The starting design is a 64-residue minibinder with two helices, both lying against the target, a DUF2442 domain-containing protein from Gammaproteobacteria.

Target sequence: MLKIIDVDWESGYELELEFSDGFRGIADLTAIFETEAFSQVDSFTEFSLEGTYIDWGVAEISATKLRQLAEEQGKYLEAKERAISPDDIEAVLKQAAWDSITLNRPDILQAAIRGYIEEYGVQNVQLKTNLKSRPSIYKALSPHTSPKFDTLVQLAHGALAVKAENEAFSQ

Starting design: MILKNGLNLPEFIPLLYRYIRQKIALQKKIASTGGEEQEKYKIKLKQTTKKKARLMDDYVEASQ

Predicted structure:
């Protein structure tokens, strides 16, 4: 199913869109906002990203229609190299740790570690740590918990070690 | 884990960090600009704040 990963307002009635298949483009919605269906929208920039559509409350436009508009209007954008790729665990963990500190939000780092542990396998990561209990691992990664710093460091280190091991086997 | 919006955790985490970084950059730009340019950055900050809040709500909901 086609999804909108991200949307940015450019100017006027233009939206920059990034889709789940890697497509990036600009949709100009001027013609759509001249229709009666959109006449009750008070502010173009007051929208919500809902994944499969963009919502102005009284009117919405599907991801499929937005993709069609961008293609028909020929306003393609080159795929942007992400500042941080989800495949780059080191970059993601570095940024998550910094953001947790600067925003006073430890759940940011916990979410990053959890994401990779779930991807790589909790037991695989546990084997790279001194942690002997899977229940305590799941507890340490739950939102609203306050795990020991040593526990978070061991889990993050374990995930890095598993990633390195997986890359060696793929080569 | 699949979030309500269909993202998995590898997609969710980089997107969250994109929004965190965007908010910080926009706050700096708002502090260093004025007039029409500053108003544009305030609009973008409002949008980014909504996107981040929604993304975190989806994560919390999926975690329960």
């Amino acid at each position: 199913m086609l999804k909108i990963i991200d949307v940015d307002w450019e100017s006027g009635y233009e939206l920059e869109l990034e889709f789940s298949d890697g497509f990036r483009g600009i949709a100009d919605l001027t013609a759509i906002f001249e229709t009666e269906a959109f006449s009750q929208v008070d502010s173009f920039t007051e929208f919500s990203l809902e994944g499969t559509y963009i919502d102005w409350g009284v009117a919405e436009i599907s991801a499929t229609k937005l993709r069609q508009l961008a293609e028909e209007q020929g306003k393609y954008l080159e795929a942007k190299e992400r500042a941080i790729s989800p495949d780059d665990i080191e970059a993601v963990l570095k940024q998550a740790a910094w953001d947790s500190i600067t925003l006073n939000r430890p759940d940011i780092l916990q979410a990053a570690i959890r994401g990779y542990i779930e991807e790589y396998g909790v037991q695989n990561v546990q084997l790279k740590t001194n942690l002997k209990s899977r229940p305590s691992i799941y507890k340490a990664l739950s939102p609203h918990t306050s795990p020991k710093f040593d526990t978070l460091v061991q889990l993050a280190h374990g995930a890095l070690a598993v990633k390195a091991e997986n890359e060696a086997f793929s080569q | 884990m699949i979030l309500k919006n269909g993202l998995n955790l590898p997609e969710f985490i980089p997107l969250l960090y994109r929004y965190i970084r965007q908010k910080i950059a926009l706050q700096k730009k708002i502090a260093s600009t004025g007039g029409e340019e500053q108003e544009k950055y305030k609009i973008k900050l409002k949008q980014t704040t909504k996107k981040k809040a929604r993304l975190m709500d989806d994560y919390v909901e999926a975690s329960q």

Every structure and effect on binding described here comes from a computer prediction, with no laboratory test behind it.

The binder's first helix rests on a largely nonpolar helical surface that includes the target's Val92, Ile108 and Ala112, and also reaches the target's Asp6 and Glu18. The second helix runs past the target's Trp9 and an acidic loop, ending near its Pro143. Each design below is made from, and compared with, the best one so far, called the template.

## Leu15→Ser and Lys46→Asn

With Leu15→Ser and Lys46→Asn, predicted binding suffers badly. Leu15, in the first helix, lies against the target's Asp6, where the smaller serine finds no lasting contact. In the second helix, neutral Asn46 only grazes the target's Glu46, giving up lysine's salt bridge. Either loss could be responsible, and the template stays.

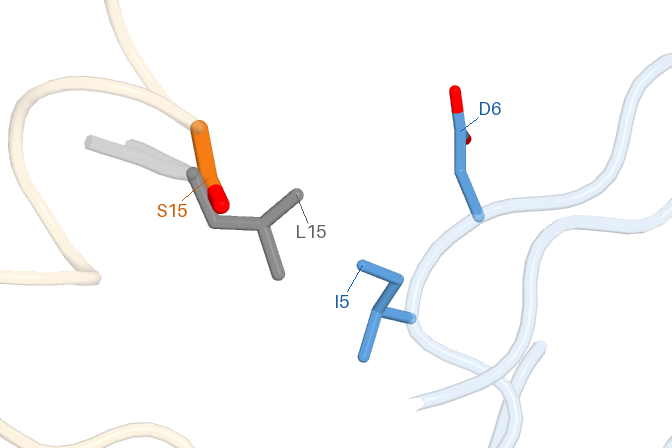
Leu15→Ser near the target's Ile5 and Asp6, with the old side chain gray, the new one orange and target residues blue. The close-ups each come from a single predicted structure, whose polar contacts are dashed; some don't hold up in repeat predictions, and the text doesn't count them.

## Lys4→Arg and Ala53→Ile

The modelled grip of the Lys4→Arg, Ala53→Ile variant tightens. Neither original residue holds the target steadily. Arg4, in the opening loop, now makes a backbone hydrogen bond with the target's Lys3, while Ile53 reaches from the second helix to the target's Leu103, a natural hydrophobic partner. Contacts along the first helix also rearrange, so the credit cannot be divided. This design becomes the template.

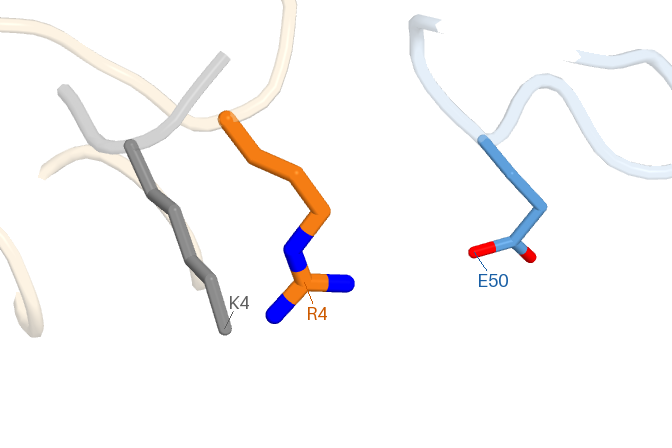
Lys4→Arg, shown with the target's Glu50.

## Leu15→Asn and Asp57→Tyr

The design with Leu15→Asn and Asp57→Tyr is predicted to bind far more weakly than the template. In the template, Leu15 brushes the target's Ile5 and Asp6, and the second helix's Asp57 forms a salt bridge with the target's Arg105. Tyrosine lacks the charge for that pairing, but the variant cannot be placed reliably on the target, so any explanation is tentative. Neither change is kept.

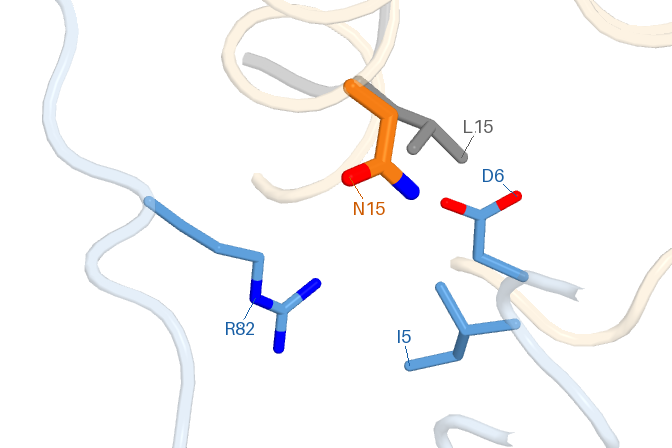
Leu15→Asn laid onto the earlier design's pose, near the target's Ile5, Asp6 and Arg82.

## Tyr17→Phe

Placed in the template, Tyr17→Phe seems favorable to predicted binding. This first-helix ring sits among the target's Ile84, Val92, Ala112 and Tyr116. Phenylalanine retains that packing while giving up tyrosine's hydrogen bonds to the target backbone. The likely lesson is that this mostly nonpolar pocket prefers a ring with no hydroxyl to bury. Elsewhere, the binder's Gln27 gains a hydrogen bond to the target's Gln95. Phe17 is carried forward.

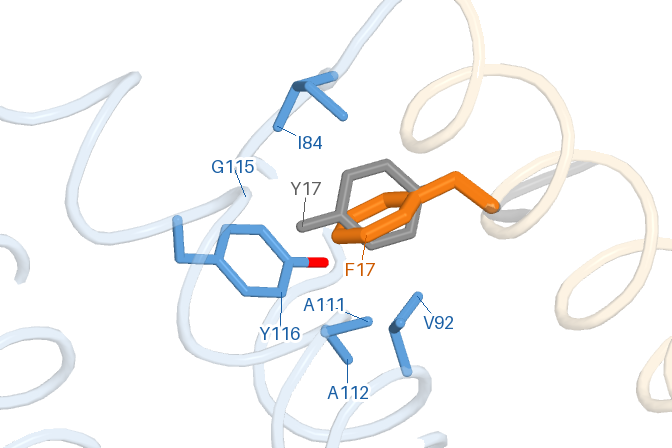
Tyr17→Phe among the target's Ile84, Val92, Ala112 and Tyr116.

## Ile13→Phe and Pro14→Asp

With Ile13→Phe and Pro14→Asp in the first helix, computed binding improves. Ile13 touches the target's Arg114, and the broader phenylalanine also covers Ala111 and Gly115, whose small size leaves room for a ring. Asp14 trades proline's contact with the target's Ile84 for a hydrogen bond to the backbone of Ala83. It remains against the target's Arg82, where a negative charge is plausibly welcome. Both changes enter the template, their separate contributions unresolved.

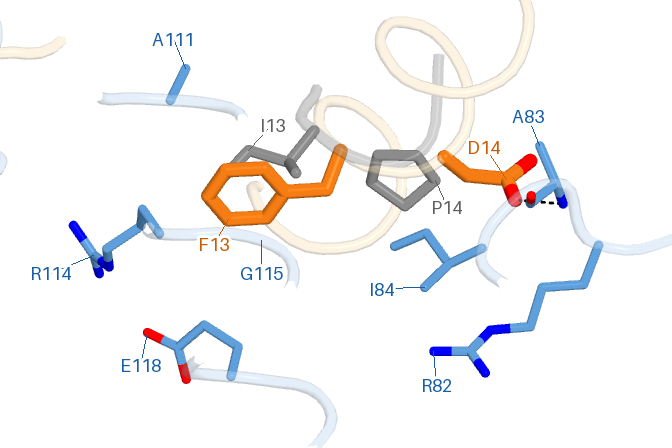
Ile13→Phe and Pro14→Asp beside the target's Arg82, Ala83, Ala111, Arg114 and Gly115.

## Met56→Phe

The predicted grip of the Met56→Phe variant loosens. Both side chains reach from the second helix to the target's Asp107, Ile108 and Ala111, so the ring finds no new partner. The binder's Thr49 also loses touch with the target's Leu103. Flexible methionine may simply fit this spot better than a rigid ring, and it stays.

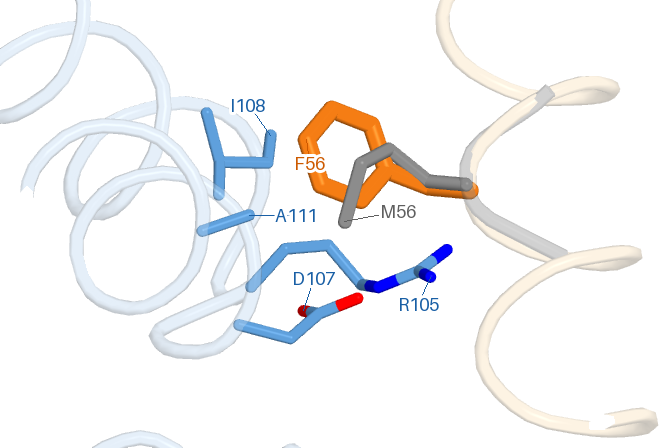
Met56→Phe against the target's Asp107, Ile108 and Ala111.

## Lys46→Arg

The Lys46→Arg design is expected to bind about as strongly as the template. Arginine preserves the salt bridge to the target's Glu46, suggesting that either positive side chain serves. The template keeps lysine.

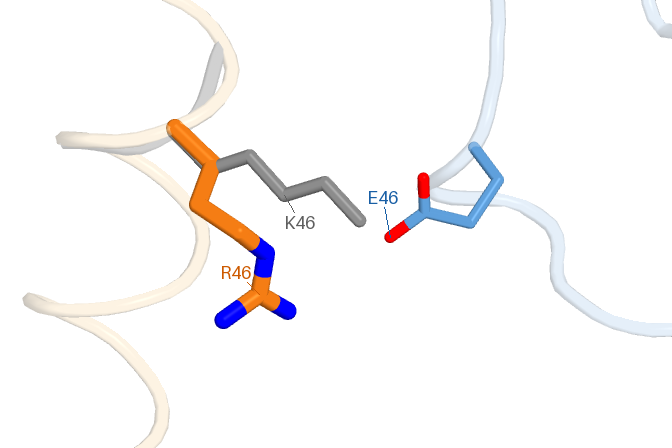
Lys46→Arg beside the target's Glu46.

## Tyr19→His

In the model, Tyr19→His appears inconsequential for binding. Tyr19, in the first helix, both rests on the target's Asp6 and hydrogen-bonds to it. Histidine keeps only the hydrogen bond, which may be the more useful part. Tyr19 remains.

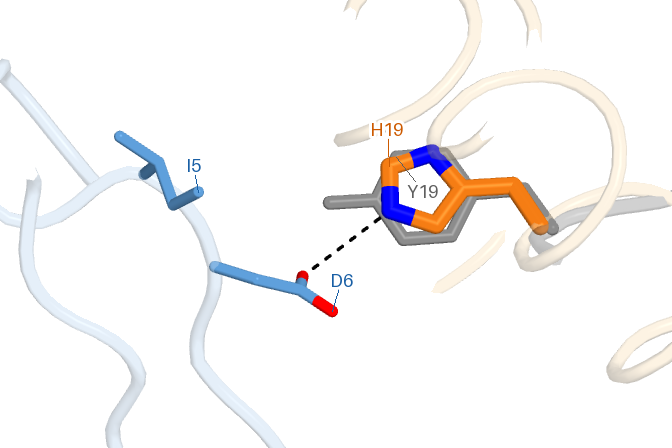
Tyr19→His near the target's Ile5 and Asp6.

## Phe13→Leu and Gln22→Arg

With Phe13→Leu and Gln22→Arg, predicted binding is essentially unaffected. Leu13 still covers the target's Arg114 and Gly115 but misses Ala111. Further along the first helix, Gln22 only skims the target, whereas arginine forms a salt bridge with its Asp6 and comes close to its similarly charged Lys80. Gains and losses may cancel, or all may be minor. Neither change is adopted.

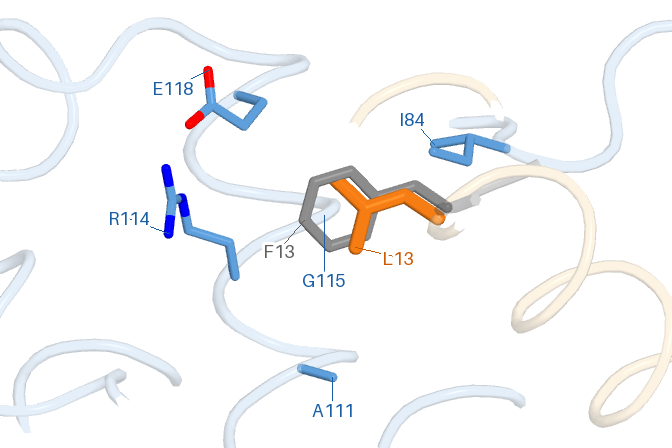
Phe13→Leu near the target's Ala111, Arg114 and Gly115.

## Leu15→Phe and Ile24→Phe

The computed grip of the Leu15→Phe, Ile24→Phe variant loosens. Phe15 adds the target's Ile5 to leucine's contact with Asp6. Phe24, also in the first helix, keeps isoleucine's contact with the target's Gln95 but loses Ala91, and the binder's Arg4 loses its hydrogen bond. One or both rings may be too bulky for their sites. The template stands.

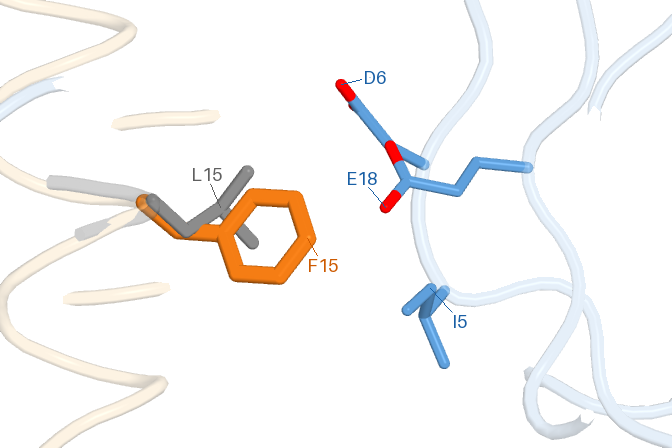
Leu15→Phe near the target's Ile5, Asp6 and Glu18.

## Gln22→Leu

The Gln22→Leu design is predicted to bind about as well as the template. Glutamine's faint contacts with the target's Asp8 and Lys80 disappear, and leucine makes no stable ones of its own. The position seems peripheral, and Gln22 stays.

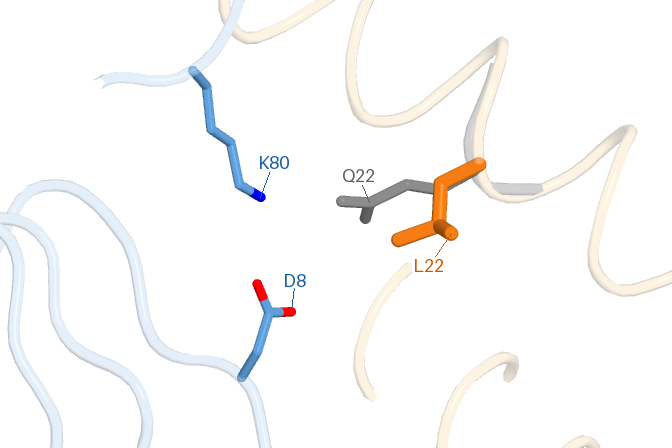
Gln22→Leu near the target's Asp8 and Lys80.

## Lys52→Phe

Lys52→Phe seems to make little difference to modelled binding. This second-helix position exchanges a salt bridge with the target's Asp99 for packing against Asp99 and Ile108, while the binder's Lys23 loses some packing nearby. The new nonpolar contact may roughly repay those losses. Lys52 is retained.

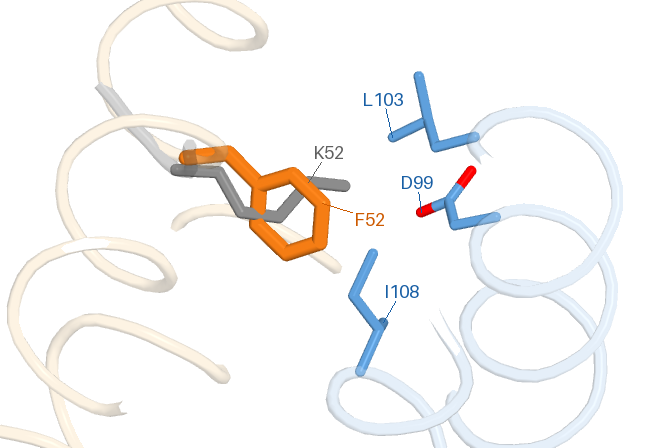
Lys52→Phe near the target's Asp99, Leu103 and Ile108.

## Arg54→Leu

With Arg54→Leu, computed binding is about the same. From the second helix, arginine makes a salt bridge to the target's Glu50 and a hydrogen bond to its Leu49 backbone, whereas leucine merely brushes Leu49. The contacts do not explain why this costs so little, though polar pairings often add little when water competes for them. Arg54 stays.

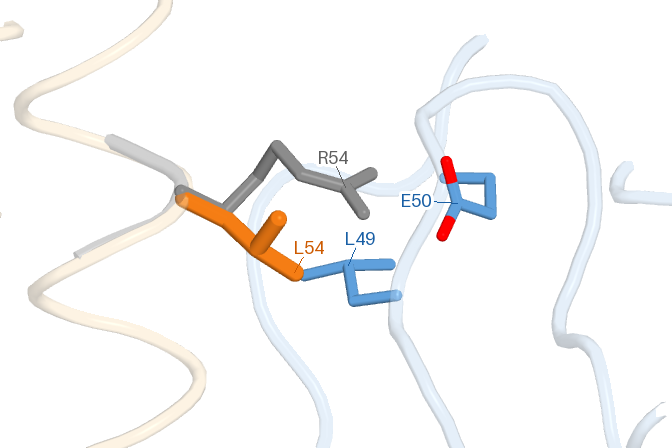
Arg54→Leu beside the target's Leu49 and Glu50.

## Arg21→Ile

The predicted grip of the Arg21→Ile variant neither tightens nor loosens. Both first-helix side chains touch the target's Ala83, but isoleucine replaces a salt bridge to its Asp88 with hydrophobic contact on its Val92. The site apparently accepts either chemistry, and the template keeps arginine.

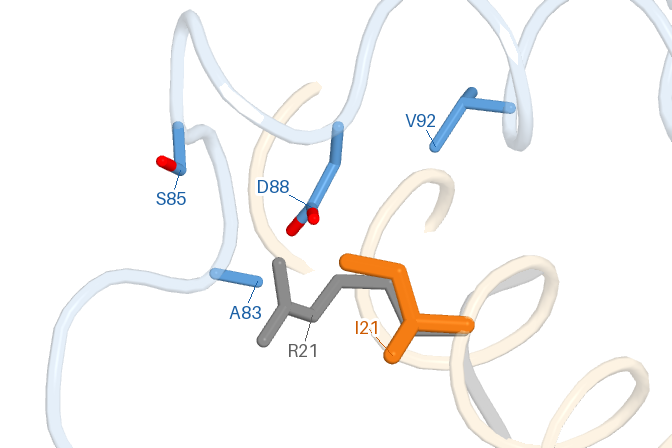
Arg21→Ile among the target's Ala83, Asp88 and Val92.

## Leu15→Glu and Gln64→Met

The design with Leu15→Glu and Gln64→Met is expected to bind more weakly than the template. At the binder's C-terminus, methionine reproduces glutamine's packing and backbone hydrogen bond with the target's His144. Glu15, however, replaces leucine's packing with a negative charge close to the target's Asp6 and Glu18. Repulsion is the likelier cause, although it is not tested alone. Both changes are dropped.

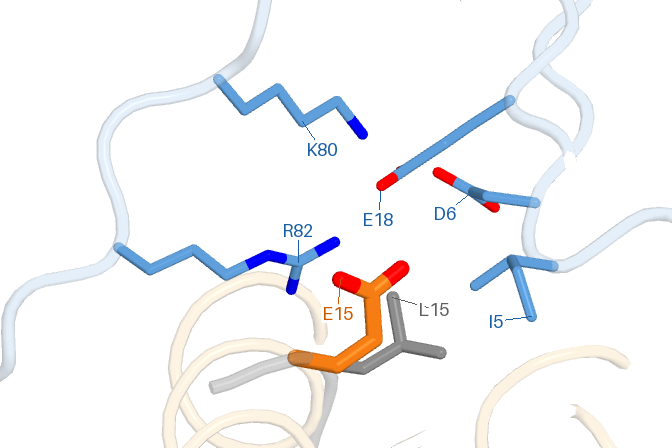
Leu15→Glu near the target's Ile5, Asp6 and Glu18.

## Leu7→Asp and Ile24→Thr

Together, Leu7→Asp and Ile24→Thr appear highly unfavorable to predicted binding. Leu7, in the opening loop, lies on the target's Ile5, and Ile24 lies on its Ala91 and Gln95. Neither polar replacement holds a contact, and the binder's Arg4, Arg18 and Arg21 also lose interactions. Removing two hydrophobic supports at once probably explains the drop. The template is unchanged.

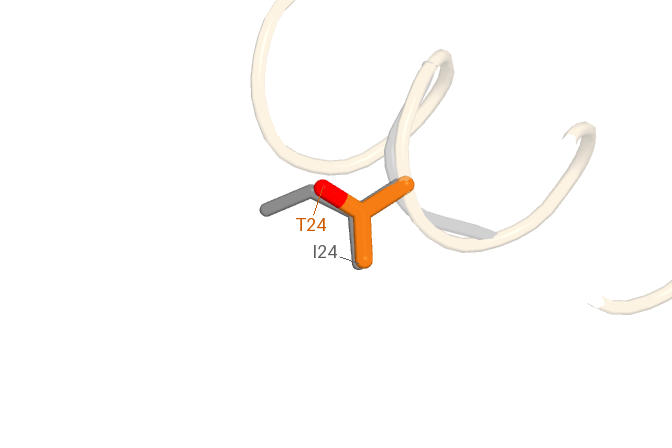
Ile24→Thr, with the old binder laid onto the new pose and no target residue close enough to draw.

## Leu16→Arg and Ile43→Arg

With Leu16→Arg and Ile43→Arg, modelled binding suffers severely. In the first helix, Leu16 rests on the target's Ala111, whereas Arg16 pairs with its Asp99. In the second, Arg43 keeps isoleucine's contact with the target's Trp9 but loses Thr45. The whole binder shifts, and its Phe12, Phe13 and Phe17 each lose a partner. Despite a new salt bridge and some fresh packing, a long charged side chain seems to disturb the fit at one or both sites. Neither change is kept.

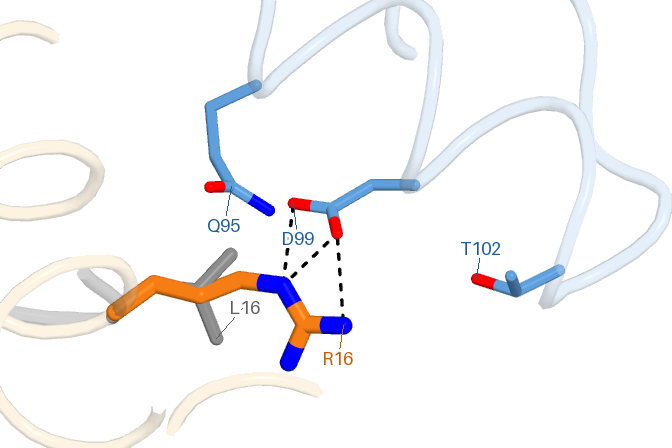
Leu16→Arg near the target's Gln95, Asp99 and Thr102, with the old binder laid onto the new pose.

## The resulting binder

The best design carries Lys4→Arg, Ile13→Phe, Pro14→Asp, Tyr17→Phe and Ala53→Ile. It is predicted to bind far better than the starting design, with a confidently modelled interface.

Final sequence: MILRNGLNLPEFFDLLFRYIRQKIALQKKIASTGGEEQEKYKIKLKQTTKKKIRLMDDYVEASQ

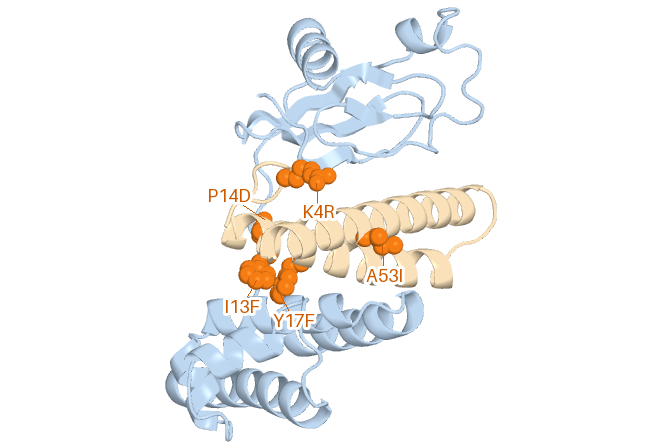
The whole final complex, with the target pale blue, the binder pale orange and side chains that differ from the start as orange spheres.

## What the target wants

The predictions favor well-fitted nonpolar side chains on the target's helical surface. The clearest preferences, each from a single change, are phenylalanine over tyrosine at binder position 17, in the pocket around the target's Val92 and Ala112, and methionine over phenylalanine at 56. Paired changes support phenylalanine or perhaps leucine at 13, aspartate at 14, arginine at 4 and isoleucine at 53.

The binder's Leu7, Leu15, Leu16, Ile24 and Ile43 are worth preserving. Every design that replaces one is predicted to bind worse, though always with a second change present. Polar or charged replacements look risky there, as do larger rings at 15 and 24 and an acid facing the target's Asp6 and Glu18.

The binder's Arg18 and Lys51 complement the target's acidic strands throughout, but their importance is untested. Positions 19 and 46 accept substitutes that preserve a hydrogen bond and a positive charge, respectively, and 21, 22, 52 and 54 tolerate hydrophobic replacements. Individual salt bridges at 21, 52 and 54 appear expendable, so the predictions favor protecting the nonpolar packing first.